# Nanobody substitutions against CHCHD7

The starting design is a 121-residue nanobody modelled against coiled-coil-helix-coiled-coil-helix domain-containing protein 7 (CHCHD7). The structures and outcomes here are computed predictions, plausible but untested by experiment.

Target sequence: MMANKSSAQKVRNADSNPCIEESDNSQRCLDAYNYDKNMCSAYFMKYKSCRKYWHDVMLQRKRSGVKPEMPNAEERQQILTALGGKPY

Starting nanobody: EVQLVESGGGLVQPGGSLTLSCAASGSIRNILTMAWYRQAPGKKRELVAGITGTGLPFYMDSVKGRFTISRDNAKNSVYLQMNSLRAEDTAVYYCTAVNLLTSLISVKTYWGQGTLVTVSS

Backbone model:
């Protein structure tokens, strides 16, 4: 019953890391282009924008006394649904 | 409750520019994000651009480089500067505010009534 390392890490990372998909997309690009960063700049920009957005949400929730300050996966999905798409 | 009033829509030629405004009032302290959506005839509403309560802007790929969002905290207003307009930008534009509800794991989206932008020769 040992948790599948890949599955368990993915679930835990998604719950605690709001930008796991964007990080994975950046890595897939690097792998596809033999680590040529110039070919992957758009993916890096989306990852940076993702981190900036959720950090800003965390700061606003902190100011309002909302817990957890960094929204969990369910709360993040509610925010993205309310926005109608990713703001990155 | 949040009230949103849009203005600035109109008829403009391709390549032209237009500025949309959205004034927010009511319970505005808990706004996470203000955003612009648009809906073209026969299409679903789509997110266009937004700006957070701390002033961080974001743009959808279809408008990057042509549209600029900004805010005026003194007027509780958000502006969408639309440059290099194309026929495909013709739509009703809606101002929205995503507001944090304090007692639950939830947010609420408030919508303005919309302002029409027509890009045509």
């Amino acid at each position: 019953m040992m948790a599948n390392k890949s599955s368990a890490q993915k679930v835990r990372n998604a719950d605690s890391n709001p930008c796991i998909e964007e990080s994975d997309n950046s890595q897939r690009c690097l792998d596809a282009y033999n680590y040529d960063k110039n070919m992957c700049s758009a993916y890096f920009m989306k990852y940076k924008s993702c981190r900036k957005y959720w950090h800003d949400v965390m700061l606003q929730r902190k100011r309002s006394g909302v817990k957890p300050e960094m929204p969990n996966a369910e709360e993040r999905q509610q925010i993205l649904t309310a926005l109608g798409g990713k703001p990155y | 409750e949040v009230q949103l009033v849009e203005s600035g829509g109109g008829l403009v030629q391709p390549g032209g520019s237009l500025t949309l405004s959205c004034a927010a009032s009511g319970s505005i302290r808990n706004i996470l994000t203000m955003a612009w959506y648009r809906q073209a005839p026969g299409k679903k509403r789509e997110l266009v651009a937004g700006i957070t309560g701390t002033g961080l802007p974001f743009y959808m790929d279809s408008v990057k480089g042509r549209f600029t969002i900004s805010r005026d905290n003194a007027k509780n207003s958000v502006y969408l500067q639309m440059n290099s307009l194309r026929a495909e930008d013709t739509a009703v534009y809606y101002c929205t505010a995503v507001n944090l509800l304090t007692s639950l794991i939830s947010v609420k989206t408030y919508w303005g009534q919309g302002t029409l932008v027509t890009v045509s020769s």

Residues are numbered sequentially along each chain, without an antibody numbering scheme.

The nanobody sits on a mostly helical surface, using its three binding loops (CDRs) and its framework. In CDR1, N30, T33 and the backbone of L32 hydrogen-bond to target S64, Y53 and Q60, respectively. In CDR2, T52 and T54 bond to target D56, while F58 rests on target P87. CDR3 lays hydrophobic side chains against target residues including V66, I79 and A82, and framework Y37 bonds to the target backbone from A82 to G84.

## V to L at position 98

What happens when V98 in CDR3 becomes leucine? The design is expected to be a stronger binder, and it becomes the working design.

Valine lies against target A82, whereas the longer leucine meets target L83. Binder T33 loses its contact with L83, and binder Y37 lets go of target G84. The hydrophobic pairing of leucines probably outweighs these losses.

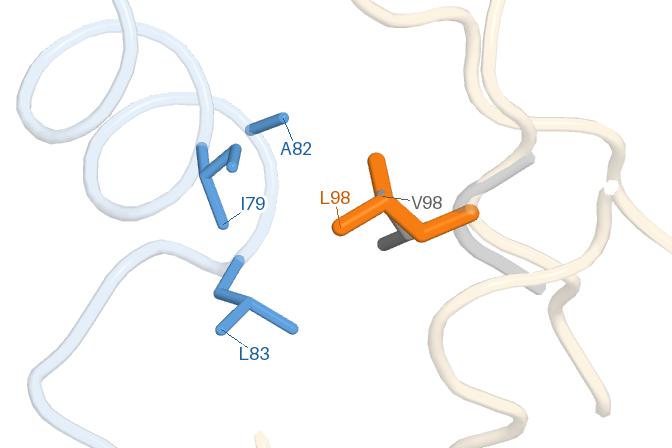
V to L at position 98 near target I79, A82 and L83, with the old side chain gray, the new one orange and target residues blue. Here and below, any dashes link polar atoms that lie close in one sampled model; the text follows the consensus of the predictions, so the two can differ.

## L to K at position 56

How does lysine fare in place of L56 in CDR2? A much weaker binder is expected, so leucine stays.

Leucine rests against target K52 and D56, and the lysine design cannot be placed reliably on the target. Although lysine could in principle pair with D56, repulsion from K52 and the loss of a branched hydrophobic side chain may matter more.

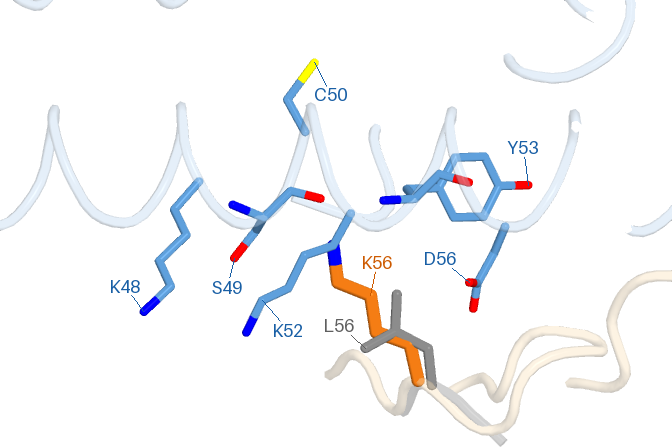
L to K at position 56, laid onto the earlier design's pose near target K52, Y53 and D56.

## T to H at position 52

What if histidine replaces T52 in CDR2? This design is expected to be a far weaker binder and is set aside.

Threonine fits against target Y53 and D56 and hydrogen-bonds to the latter. With histidine, no dependable arrangement emerges. The ring may be too large for a site that accommodates a small hydroxyl side chain.

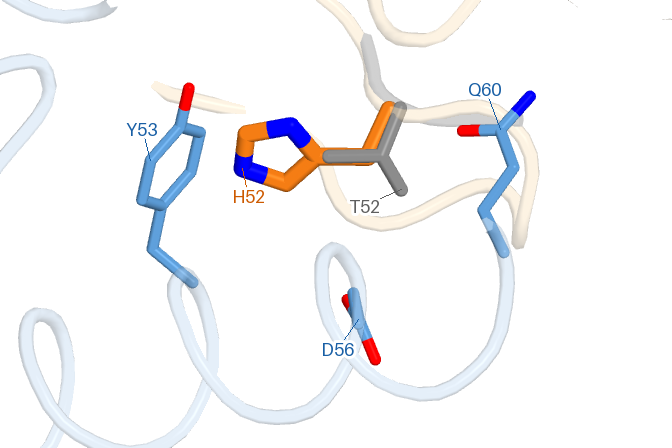
T to H at position 52, with target Y53, D56 and Q60.

## V to Y at position 107

What does tyrosine do in place of V107 in CDR3? It is expected to make a weaker binder, and valine remains.

Tyrosine keeps valine's contact with target I79 and adds a hydrogen bond to target R61, while binder T33 regains target L83. However, binder L100 loses its contact with R61. The new bond may come at the expense of more useful packing.

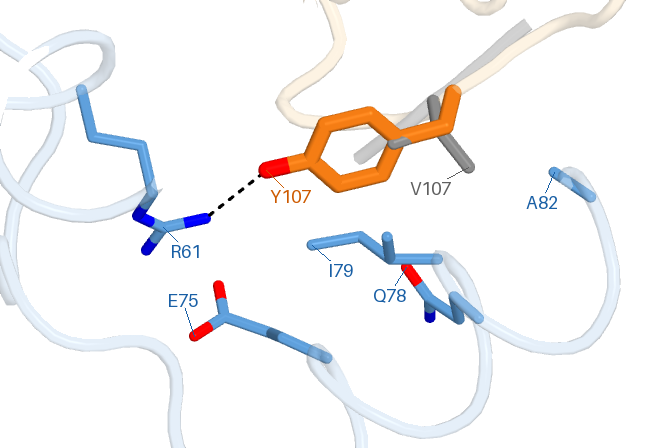
V to Y at position 107, with target R61, E75, Q78, I79 and A82.

## F to L at position 58

How does the design respond to leucine at F58 in CDR2? It is expected to be a much weaker binder, so phenylalanine is kept.

F58 lies against P87 in a target loop, and the leucine design has no trustworthy placement. Aromatic rings often stack well on proline, which suggests that hydrophobicity alone is not enough here.

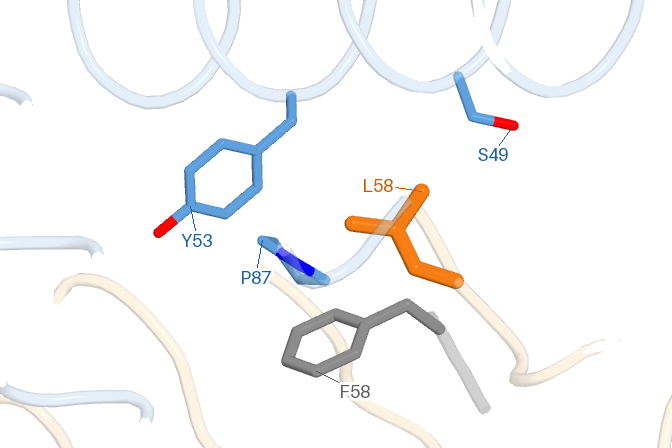
F to L at position 58, with target S49, Y53 and P87.

## T to K at position 54

What follows from exchanging T54 in CDR2 for lysine? The expected result is a far weaker binder, and the substitution is dropped.

Threonine touches target D56 and hydrogen-bonds to it. The lysine design's position is uncertain, so its contacts cannot be read. A short hydroxyl side chain plausibly meets this aspartate better than a long, flexible one, even one of complementary charge.

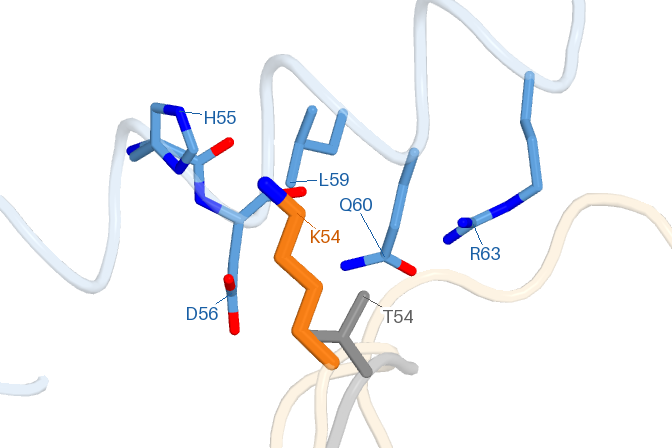
T to K at position 54, laid onto the earlier design's pose near target D56, Q60 and R63.

## T to V at position 33

What if T33 in CDR1 becomes valine? A stronger binder is expected, and V33 joins L98 in the working design.

Valine has a methyl where threonine has a hydroxyl, so it gives up the hydrogen bond to target Y53 and only grazes Y53 and L83. Binder L32 gains contact with target V57, while binder V107 loses target I79. The benefit may come from L32's added packing, or from no longer having to strip water from a hydroxyl.

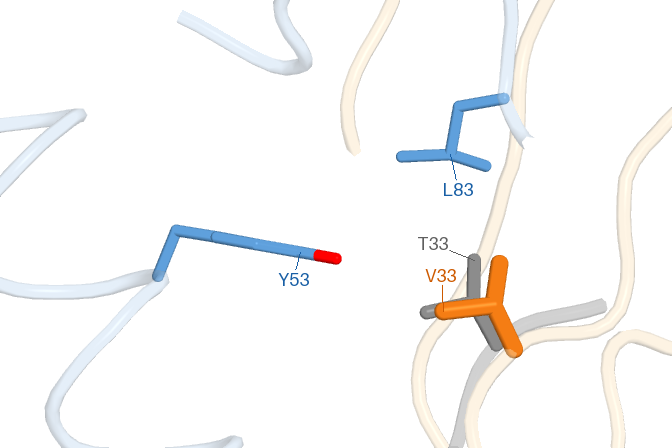
T to V at position 33, with target Y53 and L83.

## F to V at position 58

How does valine compare with F58 in CDR2? It is expected to give a much weaker binder, leaving the working design unchanged.

As with leucine, the model cannot settle on a placement. Valine is smaller still and probably cannot cover target P87 as the ring does.

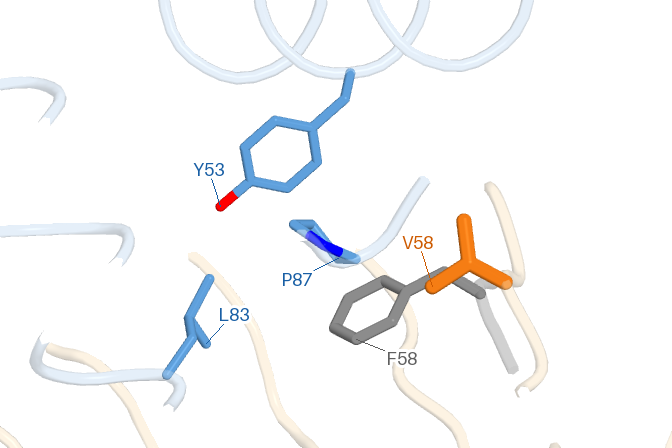
F to V at position 58, with target Y53, L83 and P87.

## G to H at position 53

What comes of putting histidine at G53 in CDR2? The design is expected to be a far weaker binder, so glycine stays.

Glycine bonds to target Q60 through its backbone. Histidine also bonds to Q60 and leans against it, but binder L32 loses its backbone bond to that residue, and framework L47 parts from target G85. Making room for a side chain here seems to disturb the wider fit.

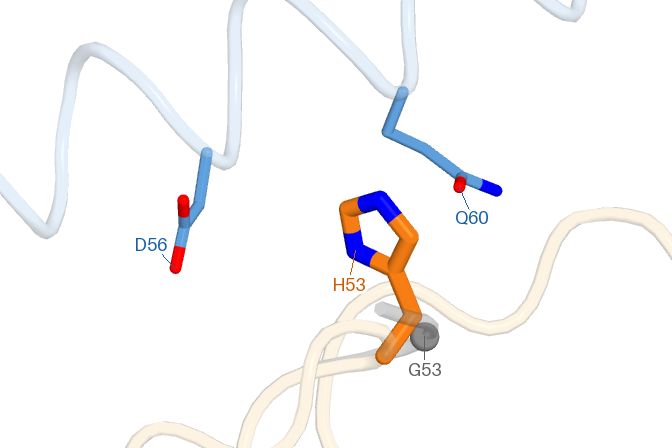
G to H at position 53, with target D56 and Q60.

## L to K at position 56, alongside V33

How does lysine at binder position 56 fare now that V33 is present? A much weaker binder is again expected, and L56 is retained.

Leucine's contacts with target K52 and D56 once more give way to an unreliable placement. The CDR1 substitution evidently does not offset the cost.

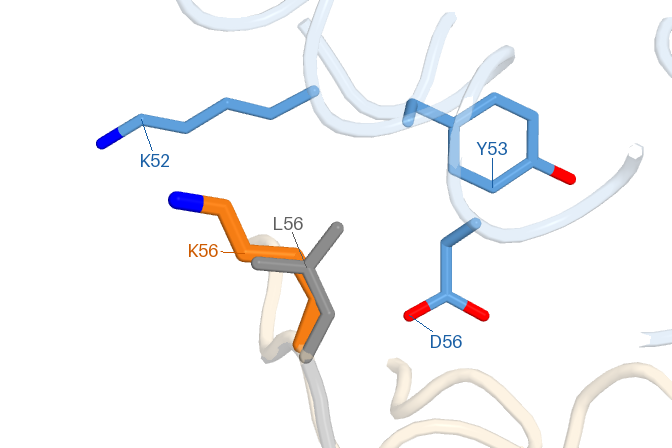
L to K at position 56, laid onto the earlier design's pose beside target K52, Y53 and D56.

## R to I at position 29

What happens when isoleucine replaces R29 in CDR1? This is expected to be a weaker binder and is not carried forward.

Arginine only brushes target S64, and isoleucine makes no lasting contact, while binder L100 gains contact with target Q60. These changes do not explain the result, though an exposed position may suit a polar residue better.

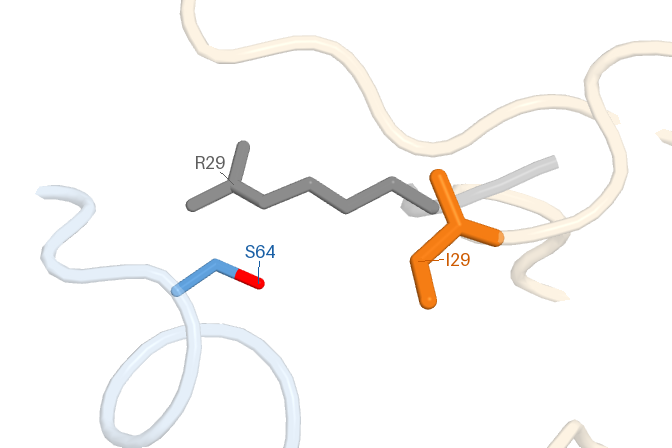
R to I at position 29, with target S64.

## S to G at position 106

What is the effect of glycine in place of S106 in CDR3? The design is expected to be a stronger binder, and G106 enters the working design with V33 and L98.

Both residues merely skim target Q78, so the changes lie elsewhere. Target Q60 trades its bonds to the backbone of binder L32 and G53 for a bond to the backbone of binder R29, and it gains contact with binder L100. Glycine's flexibility may let the loops settle differently.

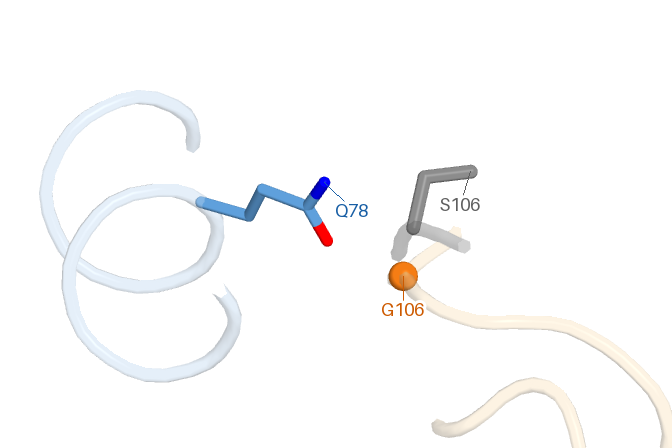
S to G at position 106, with target Q78.

## T to E at position 102

What if T102 in CDR3 becomes glutamate? The expectation is a weaker binder, so threonine remains.

Threonine lightly touches target S64 and V66, whereas glutamate finds no steady partner. Target Q60 returns to its earlier backbone partners, and binder L98 gains target A82, but binder L100 loses target Q60 and V66. T102 may help hold L100 in place.

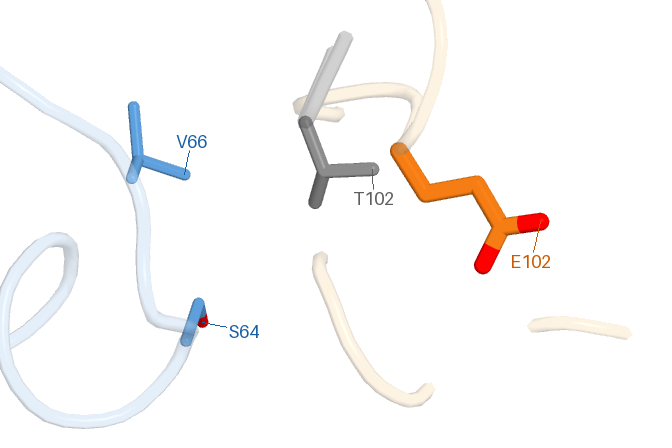
T to E at position 102, with target S64 and V66.

## T to S at position 102

How does serine do at the same binder position? It too is expected to make a weaker binder and is passed over.

Serine still grazes target V66, but binder L100 loses that residue, and binder R29 loses its backbone bond to target Q60. Both substitutions at 102 share these losses, suggesting that threonine's branched shape supports the loop.

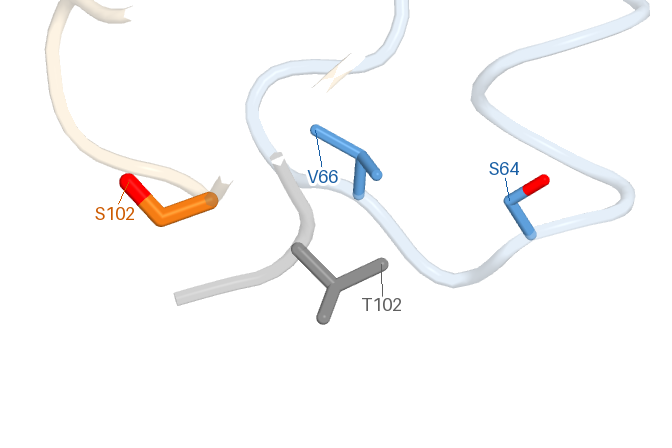
T to S at position 102, with target S64 and V66.

## L to Y at position 32

What does exchanging L32 in CDR1 for tyrosine do? A far weaker binder is expected, and leucine is kept.

Leucine nestles among target V57, Q60 and I79. Tyrosine leaves I79, lies against D56, V57 and Q60, and hydrogen-bonds to D56 and the V57 backbone. Binder V107 gains target I79 and A82, but binder R29 loses its bond to Q60, and binder L100 loses target Q60 and R61. The larger, more polar ring probably disrupts more than its bonds repay.

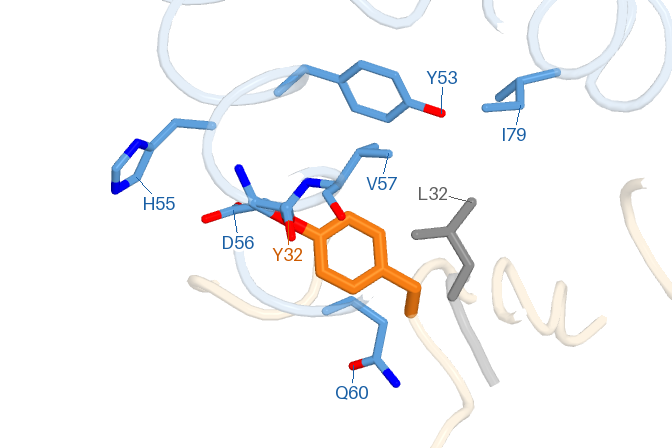
L to Y at position 32, with target D56, V57, Q60 and I79.

## F to I at position 58

How does isoleucine fare in place of F58 in CDR2? The design is expected to be a much weaker binder, so F58 stays.

Without the ring against target P87, the placement is again uncertain. Leucine, valine and isoleucine all fare alike, which supports the inference that this site favors a broad aromatic face.

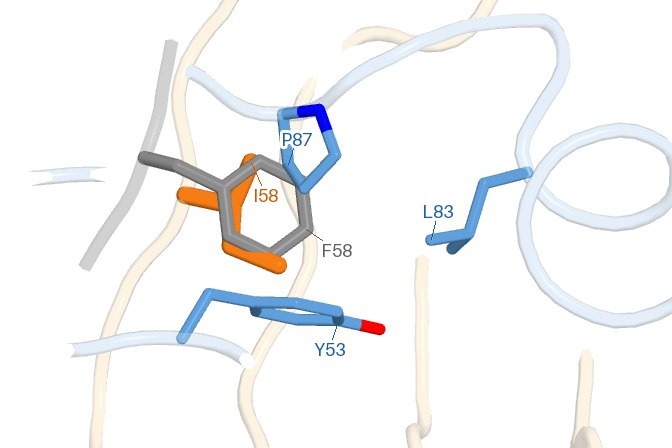
F to I at position 58, with target Y53, L83 and P87.

## P to T at position 57

What happens when threonine replaces P57 in CDR2? It is expected to yield a far weaker binder, and proline is retained.

Neither residue holds a steady contact with the target, yet binder L56 loses target D56 and framework L47 loses target G85. Proline restricts the backbone and may thereby position its neighbors L56 and F58.

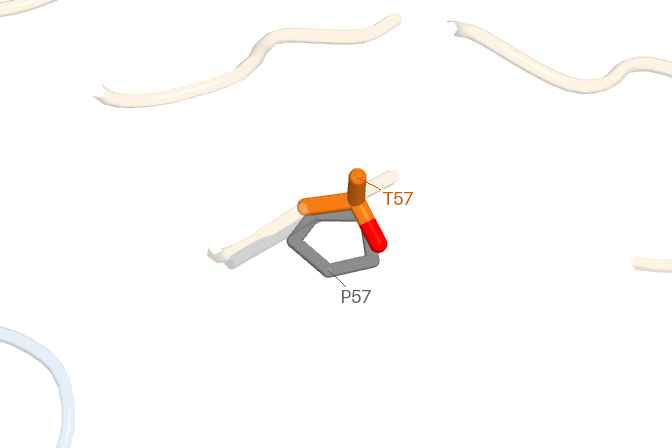
P to T at position 57, with no target residue close enough to be drawn.

## The resulting design and the target's preferences

The best design combines T to V at position 33, V to L at position 98 and S to G at position 106. It is expected to be a much stronger binder than the start, though its interface is predicted with only moderate confidence.

Final sequence: EVQLVESGGGLVQPGGSLTLSCAASGSIRNILVMAWYRQAPGKKRELVAGITGTGLPFYMDSVKGRFTISRDNAKNSVYLQMNSLRAEDTAVYYCTALNLLTSLIGVKTYWGQGTLVTVSS

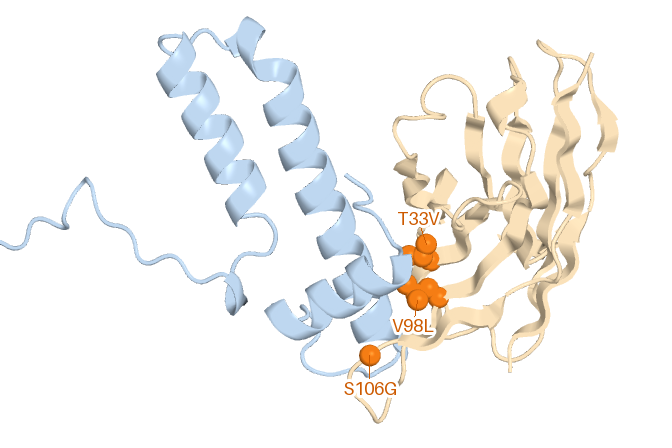
The whole final complex, with the target pale blue, the binder pale orange and side chains that differ from the start as orange spheres.

The predictions favor aliphatic side chains along the target's helices: binder L32 against V57, Q60 and I79, binder L98 and L47 against L83, and binder L100 against Q60, R61 and the loop residue V66. They also prefer valine to threonine at binder position 33, and an aromatic ring at 58 against target P87.

The favored polar anchors are binder T52 and T54, whose short hydroxyl side chains meet target D56. The modelled interface also has hydrogen bonds from binder N30 to target S64, from the binder's R29 backbone to target Q60, and from binder Y37 to the target backbone at A82 and L83. Binder G53, P57, T102 and G106 appear to matter through loop shape.

The predictions disfavor lysine at binder positions 54 and 56, bulky rings at 32, 52, 53 and 107, isoleucine at 29, and aliphatic replacements at 58. On this surface, they favor preserving the surrounding fit over adding a hydrogen bond that disturbs it.